An arginine in the N-terminal loop stands out at this site, held by the starting antibody through both its backbone and its charged side chain. It belongs to the target, a DUF2508 family protein from Syntrophomonadaceae.

Target sequence: MRIQKRIPRPAKNAMRARLEQVLQQYQQIDRLISQFQQETEPDEYRHFWEEVQRRNSELIQHISRYMVIACNR

Starting Fv, heavy chain (HC) and light chain (LC): VH: QVQLVQSGAEVKKPGSSVKVSCKASGGTLSMYVVSWVRQAPGQGLEWMGGILTLIGMANYAQKFQGRVTITADESTSTAYMELSSLRSEDTAVYYCARGSLTSNPHGLDVWGKGTTVTVSS VL: QSVLTQPPSVSAAPGQKVTISCSGSSSNIELFDVSWYQQLPGTAPKLLIYDDDERPSGIPDRFSGSKSGTSATLGITGLQTGDEADYYCGTGDDSGPLPVVFGGGTKLTVL

Computed backbone of the complex, before any changes:
Amino acid sequence: MRIQKRIPRPAKNAMRARLEQVLQQYQQIDRLISQFQQETEPDEYRHFWEEVQRRNSELIQHISRYMVIACNR
Amino acid sequence: QVQLVQSGAEVKKPGSSVKVSCKASGGTLSMYVVSWVRQAPGQGLEWMGGILTLIGMANYAQKFQGRVTITADESTSTAYMELSSLRSEDTAVYYCARGSLTSNPHGLDVWGKGTTVTVSS
Amino acid sequence: QSVLTQPPSVSAAPGQKVTISCSGSSSNIELFDVSWYQQLPGTAPKLLIYDDDERPSGIPDRFSGSKSGTSATLGITGLQTGDEADYYCGTGDDSGPLPVVFGGGTKLTVL
């Protein structure tokens, strides 16, 4: 299938709305993890939160890129 | 209502650089693409580049690639455009404008009032 | 040279109608939603039409937009002297996710 075709406006608007909701949740999770990193001892547990935040940040980047790449045609 | 407040007018010599700021007042830039658009005297609108502020992803028009750098600071809701190696042809009004990530980032719904940059020897 | 082509100028009497064309290609207008901007003398551009044919709040319904294939059209009815401005079309481009391409602008004179 060609990905350079125009997408029907109702479909792309629905996808944007869903992606926005998910993105907002990951942003809230990112803030919570940052708080936990500051509060957590010992270092072993803090390193776990750092790893979780890395994965969460990758999802934020993936969703944001997908919205601009795929949802505007 | 959200306003984009730009830094003041600049007079520059050829070969120097200019950095223009664009601060959101009454809102944030986090869910927006900020574009920089210039307009030389008596000329039309020219897109220079833009940035998806949430993740810092920038794209530049090929004409400006290598001379322009666009950045954003989410904590202060401010975007920046720096243009280097200035020439007299860079004399223009420089606008920042935003488009919503969640609706249409190419539709620039709020514009700054512009920053006049004059390049003269 | 602008990526999108607009007539350099149009004119009509108060109360009349004008249309402003915007010609592009399969890499821009055909793929992406078109916006129109009004630039009154000495001011920044203002969004007038988005998503091909939608009006932002505060824009009267005498402004309209349409698109067919690789071309878009701005319509203005009931012309007023306050409509004298430059009008630009703009849209995305398939060269990347963020680029915006503009028309060269159309100067509207109300005579």
């Amino acid at each position: 299938m060609r990905i350079q075709k125009r997408i029907p406006r109702p479909a792309k608007n629905a996808m944007r709305a869903r992606l926005e909701q998910v993105l907002q949740q990951y942003q809230q999770i990112d803030r919570l993890i940052s708080q936990f990193q500051q509060e957590t001892e010992p270092d072993e547990y803090r390193h776990f939160w750092e790893e979780v935040q890395r994965r969460n940040s990758e999802l934020i980047q993936h969703i944001s890129r997908y919205m601009v790449i795929a949802c505007n045609r | 209502q959200v306003q984009l407040v730009q830094s003041g007018a600049e007079v520059k010599k050829p070969g120097s650089s200019v950095k223009v700021s664009c601060k959101a007042s009454g809102g944030t830039l986090s869910m927006y693409v900020v574009s920089w658009v210039r307009q030389a005297p008596g000329q039309g609108l020219e897109w220079m580049g833009g940035i998806l502020t949430l993740i810092g992803m920038a794209n530049y028009a090929q004409k400006f690639q290598g001379r322009v750098t666009i950045t954003a600071d989410e904590s202060t809701s401010t975007a920046y455009m720096e243009l280097s190696s200035l020439r007299s042809e860079d004399t223009a009004v420089y606008y920042c404008a935003r488009g919503s990530l969640t609706s249409n980032p190419h539709g620039l719904d709020v514009w700054g009032k512009g920053t006049t940059v004059t390049v003269s020897s | 040279q602008s990526v999108l082509t607009q007539p350099p100028s149009v004119s009509a009497a108060p109360g009349q109608k004008v249309t402003i064309s915007c010609s592009g290609s399969s890499s821009n207008i055909e793929l992406f939603d078109v916006s129109w901007y009004q630039q009154l003398p000495g001011t920044a551009p203002k969004l007038l039409i988005y998503d091909d044919d939608e009006r932002p709040s505060g824009i009267p319904d005498r402004f309209s937009g349409s698109k067919s294939g690789t071309s878009a059209t701005l319509g203005i009815t009931g012309l007023q002297t306050g409509d004298e401005a430059d009008y630009y079309c703009g849209t995305g481009d398939d060269s990347g996710p963020l680029p915006v391409v503009f028309g060269g602008g159309t100067k509207l004179t109300v005579l």

Numbering runs sequentially along each chain, and residues without an HC or LC label are the target's. The LC faces the basic stretch of Arg6, Arg9 and Lys12, while the HC covers a helical surface that includes Leu23, Ile60, Met67 and Val68. Structures and outcomes alike are computed, with no experiment behind them.

## HC L52M

With HC L52M applied, predicted binding is reduced. HC Leu52, in CDR-H2, rests against Ser64 and Val68, whereas the methionine variant cannot be placed reliably on the target. Both side chains are hydrophobic, so the difference probably lies in shape, with a compact branch suiting this helix better than a long, flexible chain.

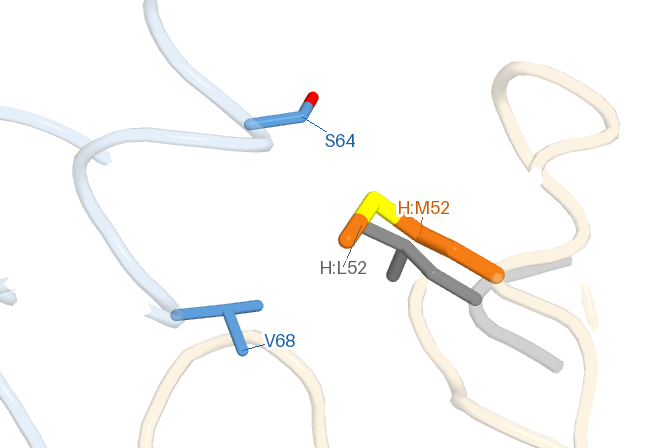
HC L52M beside Ser64 and Val68, with the old side chain gray, the new one orange and target residues blue. Each close-up shows one of several predicted models, with close polar atoms joined by dashes; the text goes by what most predictions agree on, which may be fewer bonds.

## HC S30T

The computed verdict on HC S30T is neutral. HC Ser30, in CDR-H1, has no consistent contact with the target, and threonine only grazes Gln27. The added methyl group seems too peripheral to matter, and the starting design remains the current lead.

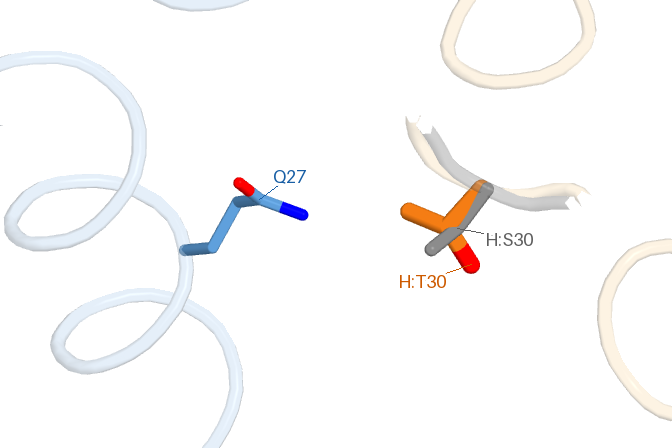
HC S30T shown with Gln27.

## LC D94E

The LC D94E variant and the current lead are predicted to bind about equally. In CDR-L3, aspartate and glutamate both just brush Gln4. The longer side chain keeps the charge but finds no new partner, and the replacement is not kept.

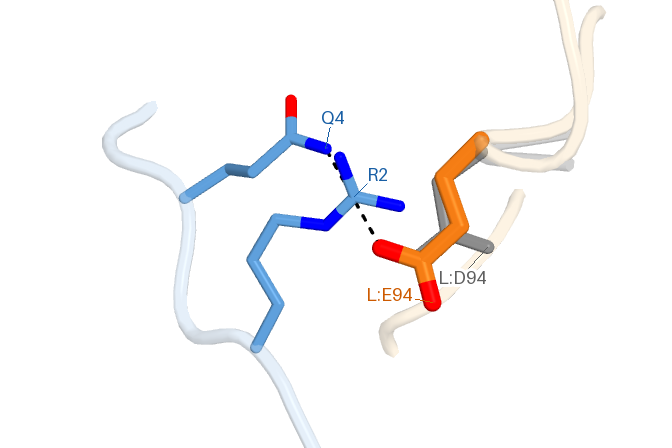
LC D94E shown with Arg2 and Gln4.

## HC V33L

HC V33L is expected to weaken binding sharply. HC Val33, in CDR-H1, makes only glancing contact with Val68, yet with leucine there the complex has no dependable pose. So light a contact does not explain the loss. Perhaps there is no room for another carbon, or the β-branched valine supports the neighbouring loops.

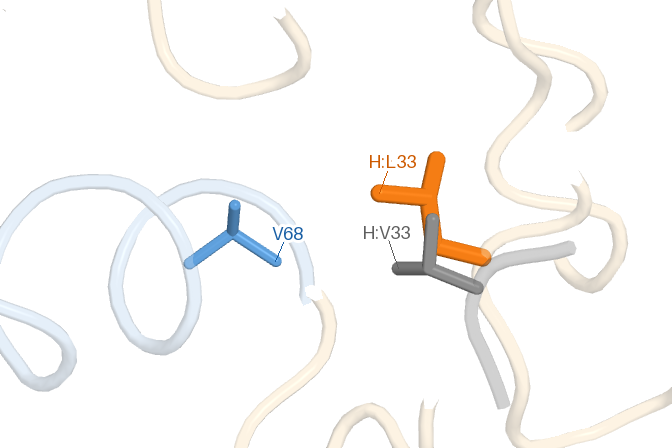
HC V33L shown with Val68.

## HC L101W

Modelling finds HC L101W detrimental. HC Leu101, in CDR-H3, lies against Met67, a natural pairing of aliphatic side chains. The tryptophan variant settles into no trustworthy arrangement, so its contacts cannot be read, but the rigid indole may be too large for the space.

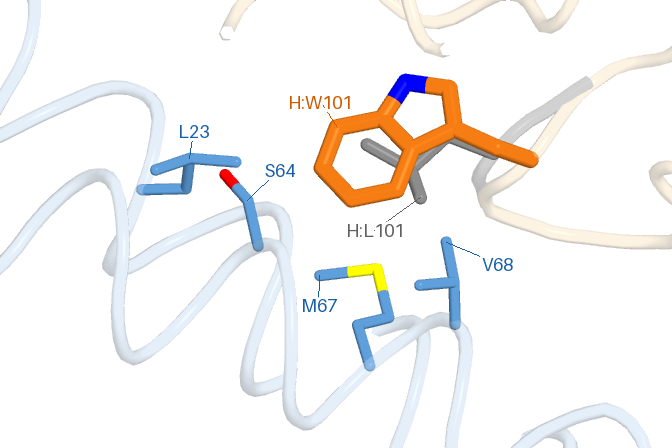
HC L101W shown with Leu23, Ser64, Met67 and Val68.

## LC D52S

Against the current lead, LC D52S is predicted to bind far more weakly. LC Asp52, in CDR-L2, forms salt bridges with Arg6 and Arg9, and with serine the docking becomes uncertain. A neutral hydroxyl can hydrogen-bond but cannot offset the arginines' charge, which suggests that this carboxylate is an anchor of the interface.

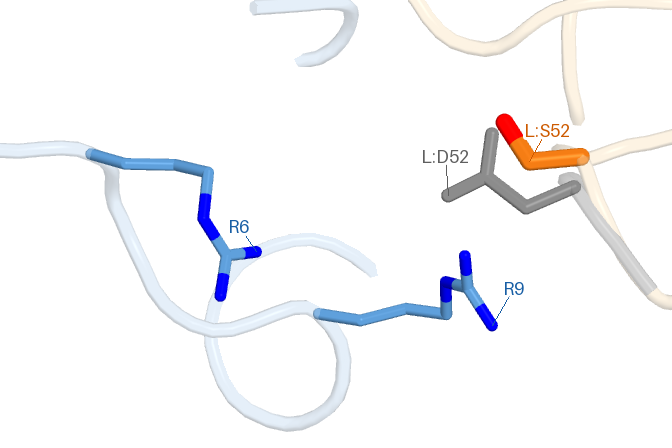
LC D52S shown with Arg6 and Arg9.

## HC L101F

With HC L101F, binding is presumably maintained. Where leucine meets Met67, phenylalanine also reaches Leu23, Ser64 and Val68, but HC His106 loses its contact with Asn72. The gain may be cancelled by that loss along the same loop. The site apparently accommodates a phenyl ring more readily than an indole, but leucine stays.

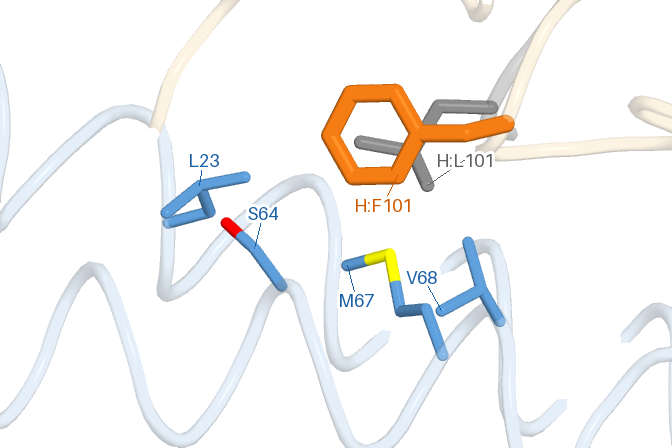
HC L101F shown with Leu23, Ser64, Met67 and Val68.

## HC I55L

The prediction for HC I55L is strongly unfavorable. HC Ile55, in CDR-H2, nestles against Ile60, Gln61, Ser64 and Arg65, while the leucine variant yields no convincing complex. These isomers have the same volume and differ in where they branch, so the fit along this helix likely depends on branching close to the backbone.

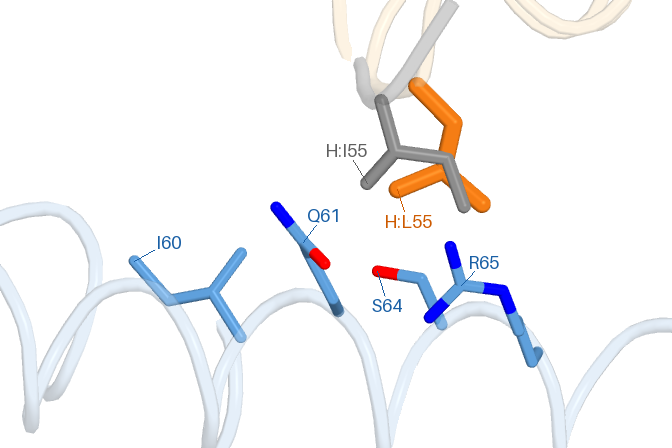
HC I55L shown with Ile60, Gln61, Ser64 and Arg65.

## HC T102W

The HC T102W variant is modelled as a much weaker binder than the current lead. HC Thr102, in CDR-H3, sits against Glu20 and Met67, and tryptophan leaves the binding mode unresolved. Threonine already touches both helices, so a far bulkier residue probably cannot fit without pushing the loop away.

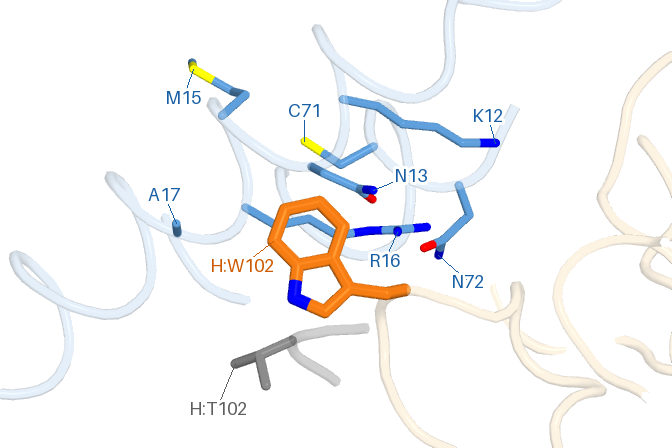
HC T102W laid onto the earlier design's pose, with Lys12, Asn13, Met15, Arg16, Ala17, Cys71 and Asn72.

## HC P105V

With HC P105V in place, predicted binding is enhanced. In CDR-H3, proline leans on Asn72, whereas valine forms a backbone hydrogen bond with it. Proline has no amide hydrogen and restricts the main chain, so replacing it plausibly frees the loop to make this bond. Although HC Leu52 loses touch with Val68, this design becomes the current lead.

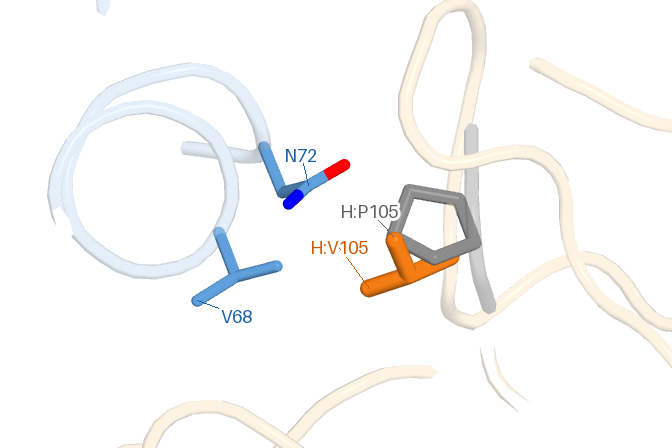
HC P105V shown with Val68 and Asn72.

## LC L31I

LC L31I comes out of the calculation as inconsequential. In the current lead, LC Leu31 of CDR-L1 contacts Gln4, Lys5 and Arg73, and isoleucine keeps Gln4 and Arg73 while releasing Lys5. These flexible, polar loop residues seem fairly indifferent to where the side chain branches. Leucine is retained.

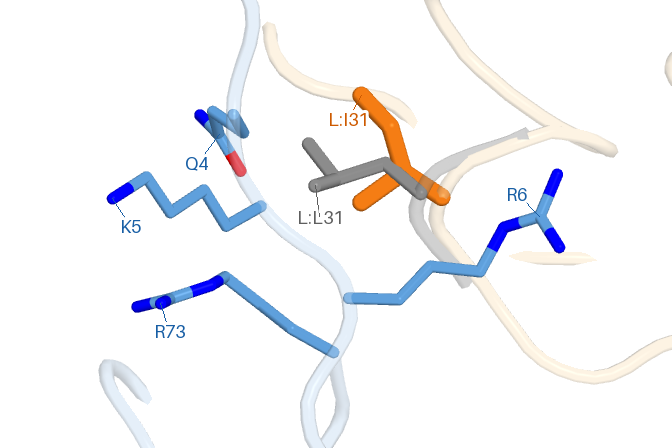
LC L31I shown with Gln4, Lys5, Arg6 and Arg73.

## HC S103G

HC S103G should bind much as the current lead does, by prediction. The backbone hydrogen bond between this CDR-H3 position and Arg16 survives with glycine, so the serine hydroxyl appears dispensable. HC Val105 gains packing against Asn72, and LC Asp51 gains packing and a salt bridge with Arg9, but these bring no net advantage and serine stays.

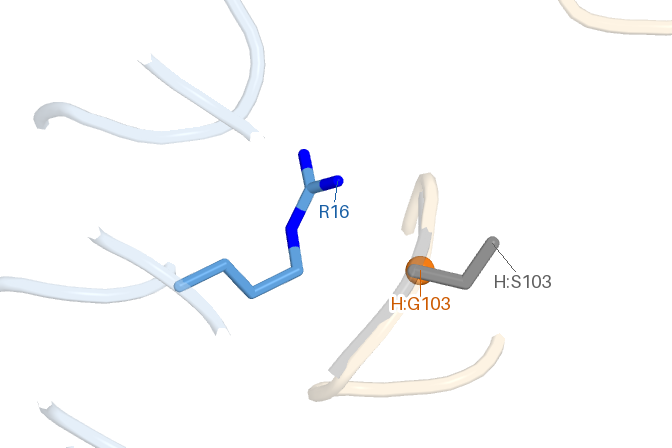
HC S103G shown with Arg16.

## HC T102A

HC T102A is expected to strengthen binding. In the current lead, threonine contacts Glu20, and alanine does the same with only a methyl group. Elsewhere, HC Met31 reaches Glu20, HC Leu52 regains Val68, and HC Leu101 also meets Val68. A smaller residue seems to let its neighbours settle closer, which fits the poor showing of tryptophan here. The replacement joins HC P105V in the current lead.

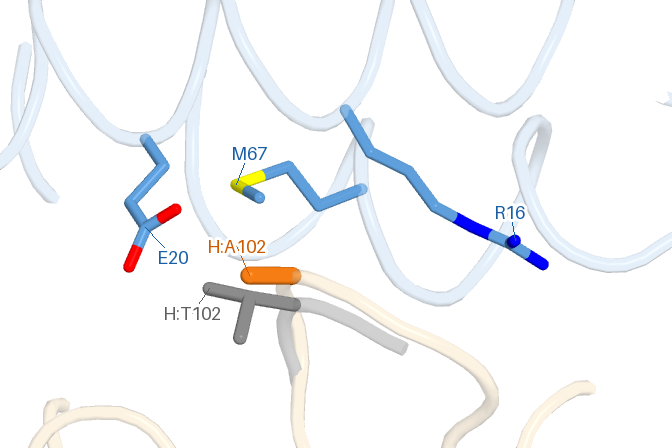
HC T102A shown with Arg16, Glu20 and Met67.

## HC S30T, revisited

On this background, the computed effect of HC S30T is negligible. Serine now skims Gln27, and threonine does no more. Either small hydroxyl residue appears to serve at this edge of the interface, and the current lead is unchanged.

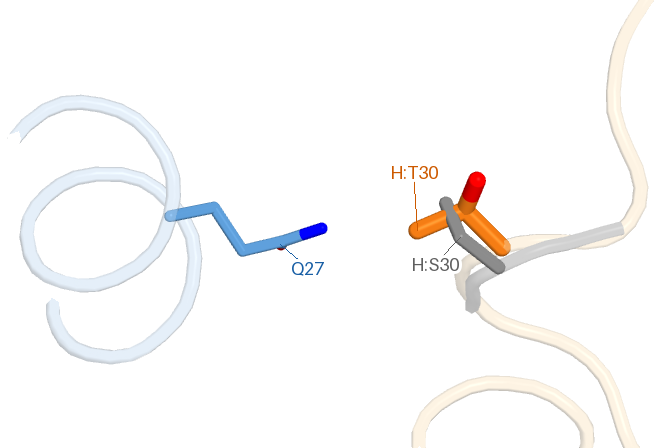
HC S30T shown with Gln27.

## HC L54I

The HC L54I variant is predicted to bind more tightly than the current lead. At this CDR-H2 position, leucine and isoleucine both lie against Leu23, Gln27 and Ile60. The differences are nearby, where HC Ile55 gains contact with Ile60, HC Met31 shifts from Glu20 to Gln24, and HC Leu101 lets go of Val68. These exchanges do not clearly explain the gain, though β-branching may seat the loop better. The replacement is carried forward with HC T102A/P105V.

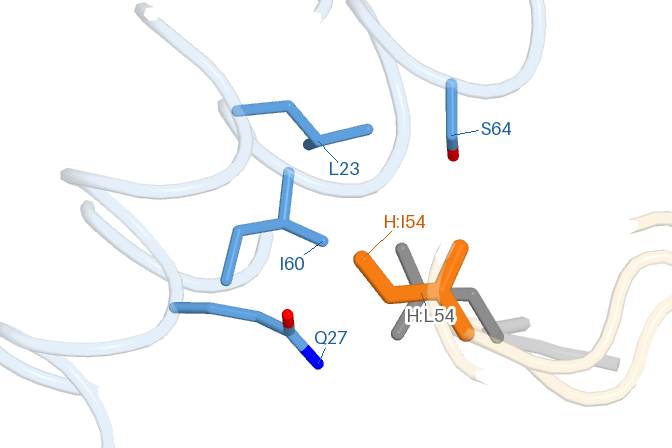
HC L54I shown with Leu23, Gln27, Ile60 and Ser64.

## HC L101W, revisited

Applied to the current lead, HC L101W greatly reduces predicted binding. This time the pose is interpretable, and tryptophan extends leucine's Met67 contact to Glu20 and Leu23, while HC Ile55 picks up Ser64. However, HC Ala102 loses Glu20, HC His106 loses Asn72 and LC Leu31 loses Lys5. The indole appears to make its own contacts by displacing others on both chains, a heavier cost than the smaller phenylalanine incurred.

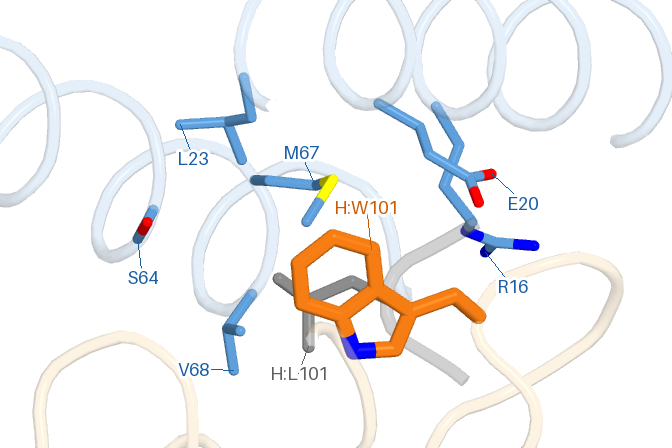
HC L101W shown with Arg16, Glu20, Leu23, Ser64, Met67 and Val68.

## HC T53V

The modelled verdict on HC T53V is no appreciable change. Neither threonine nor the similarly shaped valine engages the target consistently from this CDR-H2 position, so exchanging hydroxyl for methyl seems to matter little. A distant contact appears between LC Leu31 and Arg73, without evident benefit, and threonine is kept.

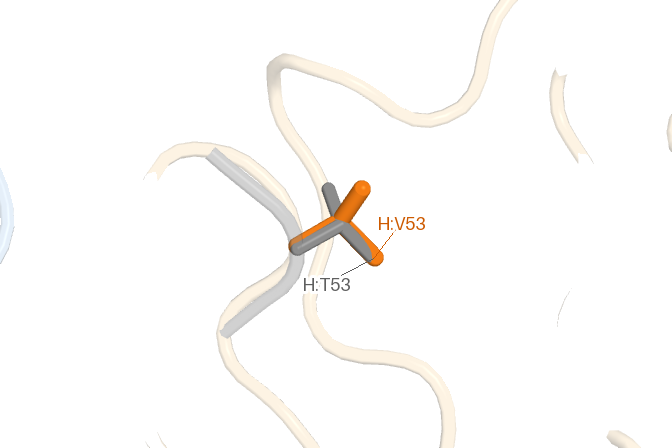
HC T53V, with no target residue close enough to be drawn.

## LC D33E

Compared with the current lead, LC D33E is expected to bind more weakly. Glutamate preserves the salt bridges that this CDR-L1 aspartate makes with Arg6, Arg9 and Lys12, and LC Asp53 adds one with Arg9. But LC Phe32 loses its backbone hydrogen bond to Arg6, LC Leu31 loses Lys5, and HC His106 loses Asn72. The extra methylene probably holds the loop out of position even while the charges remain paired. Aspartate stays.

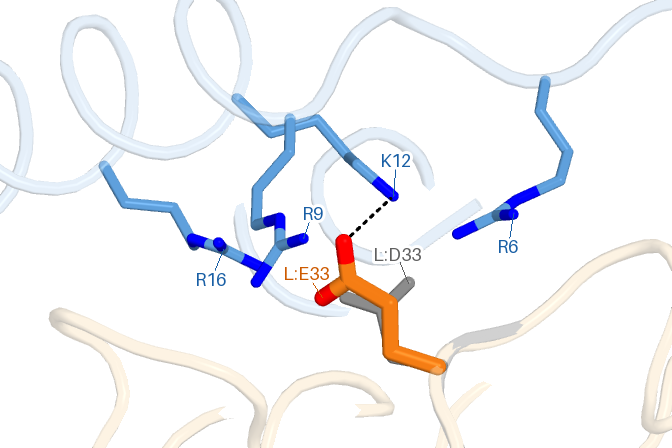
LC D33E shown with Arg6, Arg9, Lys12 and Arg16.

## What the target wants

The best design overall carries HC L54I/T102A/P105V with the LC unchanged. It is predicted to bind far better than the starting antibody, with moderate confidence in the modelled interface.

Its sequence: VH: QVQLVQSGAEVKKPGSSVKVSCKASGGTLSMYVVSWVRQAPGQGLEWMGGILTIIGMANYAQKFQGRVTITADESTSTAYMELSSLRSEDTAVYYCARGSLASNVHGLDVWGKGTTVTVSS VL: QSVLTQPPSVSAAPGQKVTISCSGSSSNIELFDVSWYQQLPGTAPKLLIYDDDERPSGIPDRFSGSKSGTSATLGITGLQTGDEADYYCGTGDDSGPLPVVFGGGTKLTVL

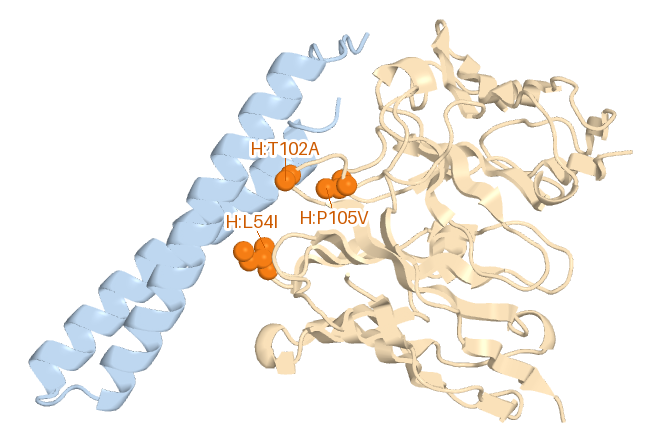
The whole final complex, with the target pale blue, the binder pale orange and the side chains that differ from the start as orange spheres.

Opposite Arg6, Arg9 and Lys12, the predictions favor acidic side chains, with LC Asp52 supplying charge and LC Asp33 supplying both charge and short reach. Beside them, LC Phe32 holds the hydrogen bond to Arg6 and lies against Asn72 and Arg73.

On the helical face, they favor aliphatic residues of particular shapes: isoleucine at HC 54 and 55 around Ile60, leucine at HC 52 against Ser64 and Val68, and valine at HC 33. LC Pro97 and LC Leu98 also cover Val68, though neither has been varied. In CDR-H3, the preference is for leucine or phenylalanine at HC 101 against Met67, a small alanine at HC 102 beside Glu20, and valine over proline at HC 105, with backbone hydrogen bonds to Arg16 and Asn72.

The modest replacements tried at HC 30, 53 and 103 and at LC 31 and 94 make little predicted difference. The models argue against tryptophan at HC 101 or 102, removing the charge at LC 52, lengthening LC Asp33, and treating similar hydrophobic residues as interchangeable at HC 33, 52 and 55.